Scientist: The target is a phosphopantetheine-binding protein from Thermodesulfobacteriota: MTRFEKVQGLIQKAGKGKVAVEKIVPAADLRSDLGLDSLAMMELLVLTEEAFGLTISKEDAVATKTVGEMIAYIDSHVTA

The starting antibody Fv: VH: EVQLVESGGGLVRPGRSLRLSCTVSGFTLSDYGISWVRQAPGKGLEWISFIETENYGETKEYAASVKGRFTISRDDSKNIAYLQMNSLKTEDTAVYYCTRFGELDDLLLFFGYLGVWGQGTTVTVSS VL: DIQMTQSPSSLSASVGDRVTITCRTSQDIGHSVAWYQQKPGKAPKLLIFDANKLKTGVPSRFSGSGSGTVFTLTISSLQPEDFAAYYCQQDRKIKWTFGQGTRLEIK

Co-folded model of the target and the binder:
Amino acid sequence: MTRFEKVQGLIQKAGKGKVAVEKIVPAADLRSDLGLDSLAMMELLVLTEEAFGLTISKEDAVATKTVGEMIAYIDSHVTA
Amino acid sequence: EVQLVESGGGLVRPGRSLRLSCTVSGFTLSDYGISWVRQAPGKGLEWISFIETENYGETKEYAASVKGRFTISRDDSKNIAYLQMNSLKTEDTAVYYCTRFGELDDLLLFFGYLGVWGQGTTVTVSS
Amino acid sequence: DIQMTQSPSSLSASVGDRVTITCRTSQDIGHSVAWYQQKPGKAPKLLIFDANKLKTGVPSRFSGSGSGTVFTLTISSLQPEDFAAYYCQQDRKIKWTFGQGTRLEIK
């Protein structure tokens, strides 16, 4: 499973099935384009930490606005 | 100046209803999610409800202790949020606080820590 | 639900003292802890969020630390206005929960 596919799955889970899979593209803004509310964003943070073994500050989470930025953040923190 | 002012508290008998209002000023209510937190006399804090902005689906959440009895709502045109409390019980006796997420910084608007609080309104439920 | 247990429940201290309040959680919550100060008859006031981030305007004598299941609030040199109740709160998972509180009193 690619990094993108894994992230796409996390976003779908956090969105409770309300996010159309075709909208989950690198340029999409997590809040304004994908419509993730505050609770969904909190869930996405938790799911991402668990999936990748990360500890992500809320400041870093807020600075990561798009799907592509989320992937870049994960890539920079899990690469050995 | 950022403010939230709660009103509508009072003394009611068990089984009755009461509606609390949270009137905001110094910020645009439609930009923020709103929570209610209560504190029973001599006790700690309990989060009880949250409502998101209309732009993000106006999602509503409730603590188990109030779910099915309390309803949170908002009227952004009036800068007022509401808590409708039905089937009140003596254990609902508390000071009720209206709260807003985050602090003034846009970076933190969507997390569950409570940066701005009203002064509270007291609800007493007794026979 | 995630249980938050504070220690101590009450603490007597003098102006100038260094004090530490501990919050323990029933499960790993990462950095998702906030700390609040509450004076009698007043609403709580946010001090610390995300375990160690100071809210704007909070004096630097307040600091937070910890991750996972153990978190601390430290006041490095106690001032007269710091005598209050203190609460931790988790914001990892709804339903958000608070610790039972710590009352800090003048010795």

How does it sit?

Colleague: Every structure and binding verdict here is computed rather than measured. Numbering is sequential along each chain; H: marks heavy, L: light, and target residues go unprefixed. Heavy CDR2 meets Arg31, Asp37 and Ser38, heavy CDR3 covers a greasy patch including Met42, Leu45 and Val62, and light-chain aspartates pair with Lys58.

Scientist: H:Tyr56 rests against Arg31 and Asp37. Is H:p.Tyr56Asn bad news for binding?

Colleague: Yes, predicted binding suffers badly, and no reliable pose emerges. Asparagine probably cannot replace the ring's broad surface.

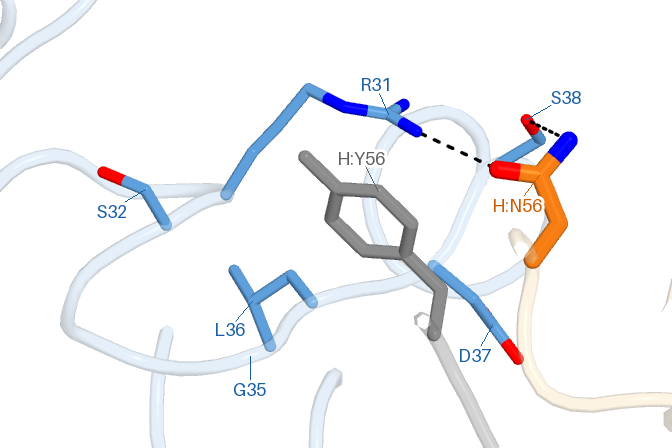
H:p.Tyr56Asn near Arg31 and Asp37, with old side chain gray, new orange and target residues blue. Dashes in these pictures mark polar contacts in a single prediction; the description keeps to bonds found in a majority of the models.

Scientist: H:Leu107 touches Val62, and L:Asp50 salt-bridges Lys58 and hydrogen-bonds its backbone. Can H:p.Tyr56Lys with H:p.Leu107Ile and L:p.Asp50Ala out-bind the running best?

Colleague: No, it is predicted to fall far short, with uncertain docking. Losing both a ring and a salt bridge could explain that.

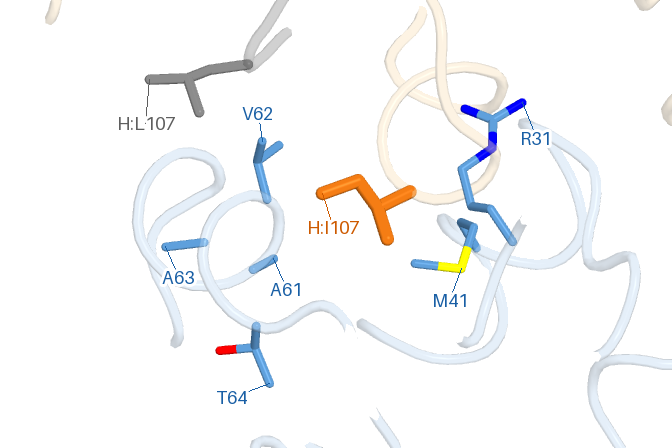
H:p.Leu107Ile overlaid on the earlier pose, near Met41 and Val62.

Scientist: If we make H:p.Leu107Phe and L:p.Asp50Tyr, at those same Val62 and Lys58 contacts, do we lose affinity?

Colleague: Yes, predicted affinity falls steeply, and the placement is unreliable. Tyrosine cannot balance lysine's charge, though either bulky ring might crowd the interface.

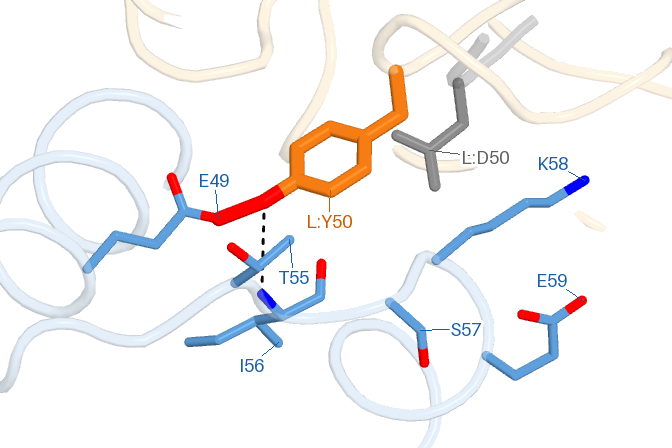
L:p.Asp50Tyr near Ser57, Lys58 and Glu59.

Scientist: H:Phe50 contacts Leu39, and L:Asp91 also pairs with Lys58. How would you categorise H:p.Phe50Leu plus L:p.Asp91Tyr?

Colleague: Strongly affinity-reducing in the model, without a trustworthy pose. Thinner cover for Leu39 or the missing acid could be responsible. The start remains the running best.

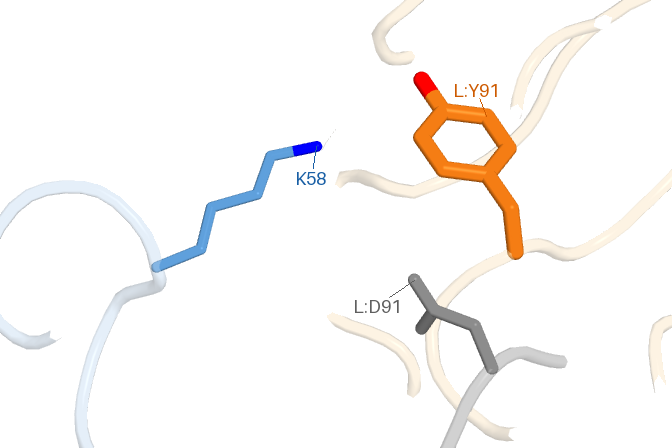
L:p.Asp91Tyr beside Lys58.

Scientist: H:Gly33 and L:Lys93 make no lasting contact, while H:Leu109 grazes Ser38. What do H:p.Gly33Leu, H:p.Leu109Arg and L:p.Lys93Arg do to affinity?

Colleague: They raise it, computationally, and all carry forward. H:Leu33 meets Ser38, L:Arg93 salt-bridges Glu43, and H:Arg109 finds no steady partner. H:Leu108 also reaches Glu59, while L:Trp96 leaves Leu39. Added packing and charge pairing plausibly help, but credit can't be divided.

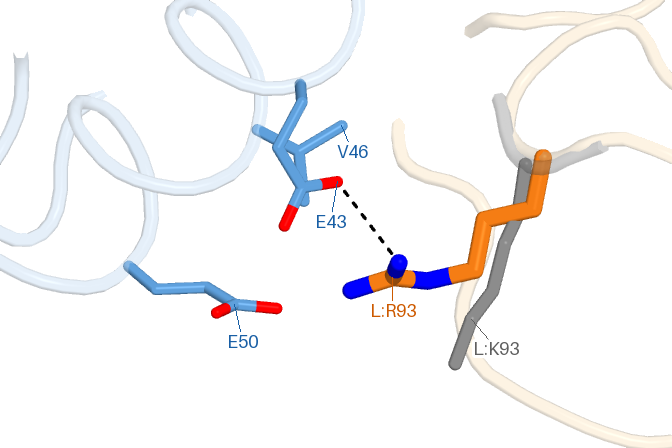
L:p.Lys93Arg near Glu43, Val46 and Glu50.

Scientist: H:Leu108 now lies against Lys58 and Glu59; H:Leu114 has no steady contact. Do H:p.Leu108Pro and H:p.Leu114Phe spell trouble?

Colleague: No, predicted binding rises, making this the running best. H:Pro108 only brushes Ser38, H:Phe114 stays off the target, and H:Arg109 replaces H:Phe110 against Arg31. The contacts explain little; perhaps CDR3 takes a better shape.

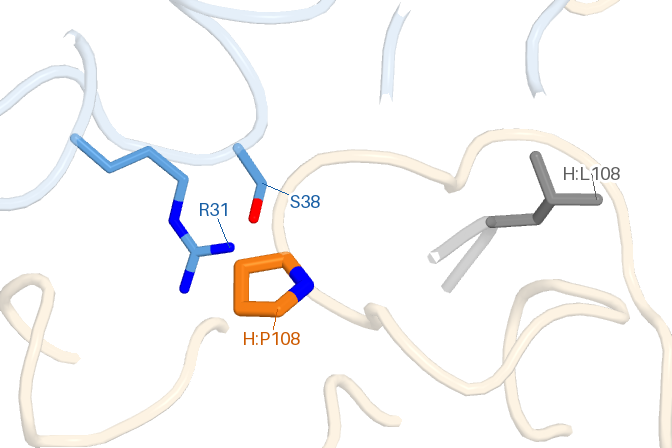
H:p.Leu108Pro near Arg31 and Ser38, with the old binder overlaid on the new pose.

Scientist: H:Tyr56 still covers Arg31 and Asp37, and L:Ser32 just grazes Lys58. Can H:p.Tyr56Arg with L:p.Ser32Thr beat the running best?

Colleague: No, it falls short in the prediction. H:Arg56 sits against Arg31, where like charges probably repel. L:Thr32 holds nothing steadily, and H:Arg109 loses Arg31.

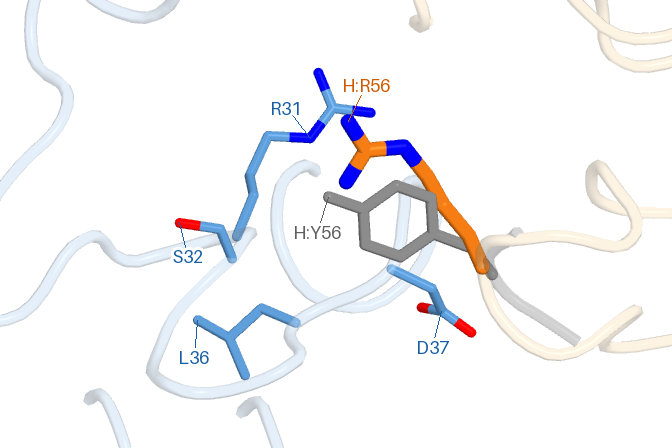
H:p.Tyr56Arg near Arg31 and Asp37.

Scientist: H:Arg109 touches Arg31 and sits near Lys65, while L:Asp50 and L:Asp91 hold Lys58. If we make H:p.Arg109Ser, L:p.Asp50Asn and L:p.Asp91Glu, do we lose affinity?

Colleague: Yes, modelled affinity drops sharply. None of the replacements keeps a steady contact, and H:Tyr113 slips off Lys58 too. Glutamate retains the charge without the bridge, suggesting that geometry matters here.

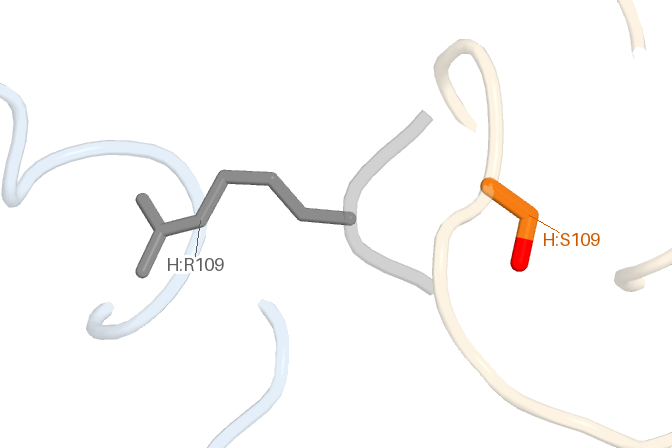
H:p.Arg109Ser, with the old binder overlaid on the new pose and no target residue close enough to draw.

Scientist: Categorise H:p.Tyr56Trp, H:p.Arg109Lys and L:p.Asp91Tyr, which replace contacts with Arg31, Asp37 and Lys58.

Colleague: Affinity-reducing, by prediction. H:Trp56 keeps Arg31 and Asp37 and adds Gly35, but H:Lys109 and L:Tyr91 disengage. The lost Lys58 bridge may outweigh anything the larger ring offers.

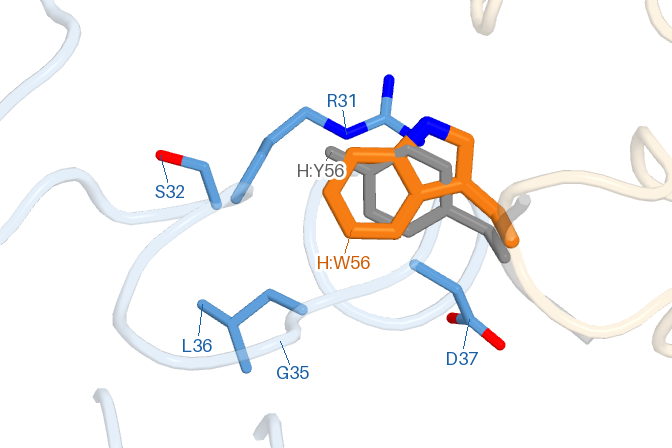
H:p.Tyr56Trp near Arg31, Gly35 and Asp37.

Scientist: H:Glu52 hydrogen-bonds Ser38's side chain and backbone, but lies near the similarly charged Asp37. What does H:p.Glu52His do to affinity?

Colleague: It lowers predicted affinity greatly and leaves the pose unresolved. Those hydrogen bonds apparently matter more than relieving the repulsion.

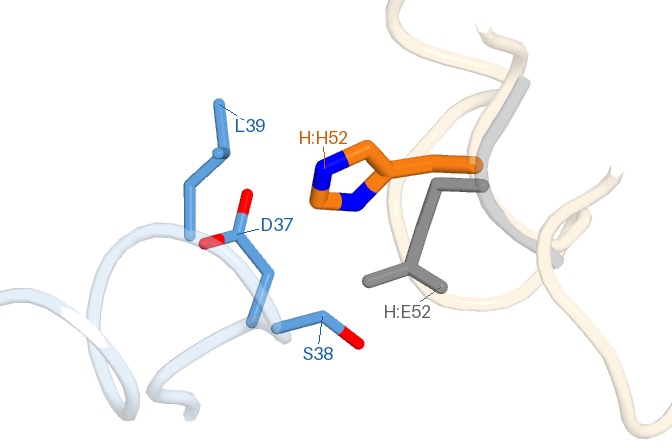
H:p.Glu52His overlaid on the earlier pose, near Asp37, Ser38 and Leu39.

Scientist: H:Leu33 contacts Ser38, H:Tyr56 Arg31 and Asp37, and L:His31 Thr55. Are H:p.Leu33Asn, H:p.Tyr56Arg and L:p.His31Tyr together bad news?

Colleague: Yes, computed binding suffers. L:Tyr31 gains backbone hydrogen bonds to Ile56 and Lys58, but H:Asn33 scarcely reaches Ser38, H:Arg56 again faces Arg31's charge, and H:Tyr113 loses Lys58. Those costs seem to dominate.

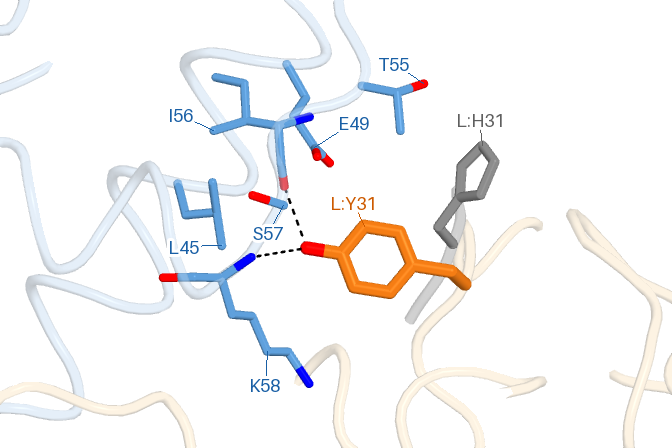
L:p.His31Tyr near Thr55, Ile56 and Lys58.

Scientist: At that same Arg31 and Asp37 contact, can H:p.Tyr56Phe alone out-bind the running best?

Colleague: No, the prediction is about a tie, so tyrosine stays. H:Phe56 covers Arg31, Gly35 and Asp37, suggesting that the ring matters and the hydroxyl is dispensable.

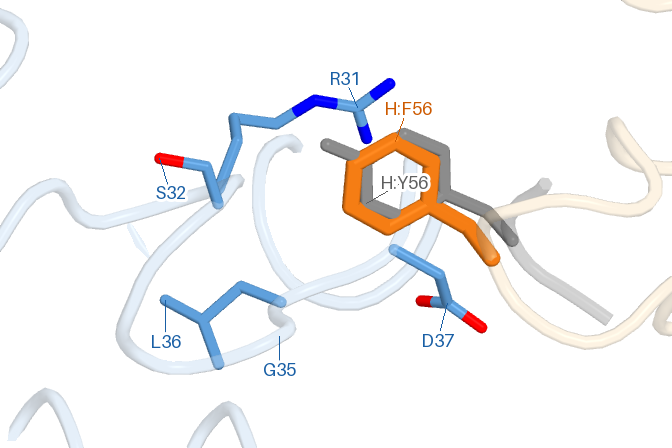
H:p.Tyr56Phe near Arg31, Gly35 and Asp37.

Scientist: H:Leu104 touches Glu59. If we make H:p.Leu104Arg, with H:p.Tyr56Ile beside Arg31 and L:p.Asp91Asn beside Lys58, do we lose affinity?

Colleague: Yes, expected affinity falls heavily. H:Ile56 and H:Arg104 lack stable contacts, L:Asn91 merely skims Met42, and L:His31 leaves Thr55. A greasy side chain seems no substitute for the flat ring, though the lost acid confounds that.

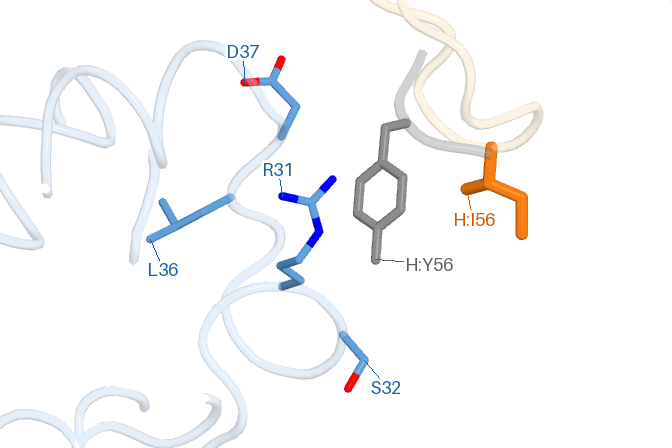
H:p.Tyr56Ile near Arg31 and Asp37.

Scientist: H:Asp106 touches Val62, H:Arg109 touches Arg31, and L:Arg92 lies on Val46 while bridging to Glu49. Categorise H:p.Asp106Glu, H:p.Arg109Glu and L:p.Arg92Val.

Colleague: Severely affinity-reducing in the prediction, with no dependable pose. Valine cannot pair with Glu49, a plausible cause, although the heavy-chain changes may contribute.

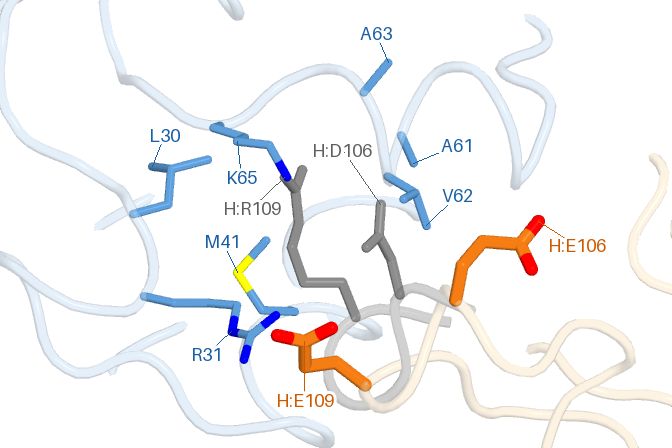
H:p.Arg109Glu and H:p.Asp106Glu overlaid on the earlier pose, near Arg31, Val62 and Lys65.

Scientist: H:Phe101 originally touched Ser38 but now has no steady contact. What does H:p.Phe101His do to affinity?

Colleague: It raises predicted affinity greatly, and is kept. H:His101 has no steady contact either, but H:Pro108 meets Val62, L:Ser32 hydrogen-bonds Lys58 and L:Trp96 regains Leu39, while H:Arg109 leaves Arg31. The benefit looks indirect, perhaps through better seating of the loops.

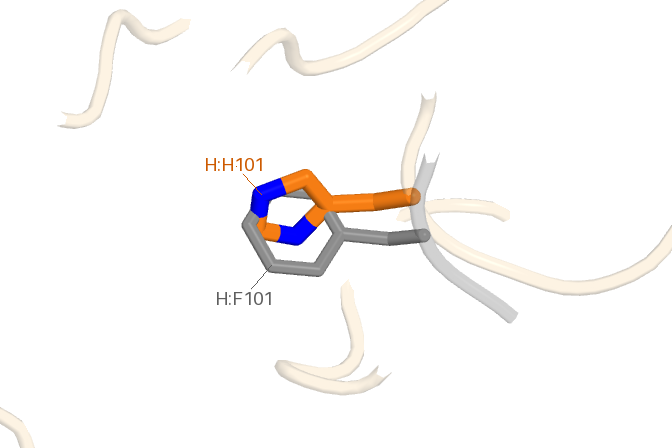
H:p.Phe101His, with no target residue close enough to draw.

Scientist: Which design is best overall?

Colleague: That one, confidently modelled and predicted to bind far better than the start. It carries H:p.Gly33Leu, H:p.Phe101His, H:p.Leu108Pro, H:p.Leu109Arg, H:p.Leu114Phe and L:p.Lys93Arg.

Its sequence: VH: EVQLVESGGGLVRPGRSLRLSCTVSGFTLSDYLISWVRQAPGKGLEWISFIETENYGETKEYAASVKGRFTISRDDSKNIAYLQMNSLKTEDTAVYYCTRHGELDDLPRFFGYFGVWGQGTTVTVSS VL: DIQMTQSPSSLSASVGDRVTITCRTSQDIGHSVAWYQQKPGKAPKLLIFDANKLKTGVPSRFSGSGSGTVFTLTISSLQPEDFAAYYCQQDRRIKWTFGQGTRLEIK

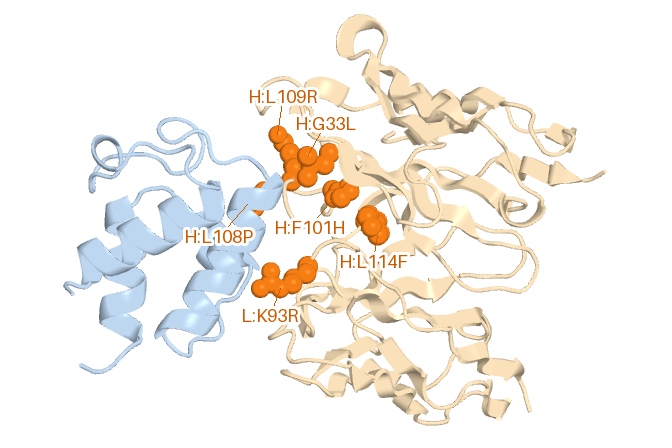
The final complex, target pale blue and binder pale orange, with changed side chains as orange spheres.

Scientist: So what does this target want?

Colleague: The predictions favor tyrosine or phenylalanine at H:56 against Arg31 and Asp37, glutamate at H:52 for Ser38, and histidine over phenylalanine at H:101, apparently supporting the interface indirectly.

From combined changes, and so less certainly, they favor aspartates at L:50 and L:91 for Lys58, and arginines at L:92 and L:93 for Glu43, Glu49 and Glu50. In the best model, H:Phe50, H:Phe110, H:Phe111 and L:Trp96 cover the greasy Leu39, Met41, Met42 and Leu45.

Avoid small or positively charged residues at H:56, giving up the Ser38 hydrogen bonds, and trading Lys58's acidic partners for extra bulk.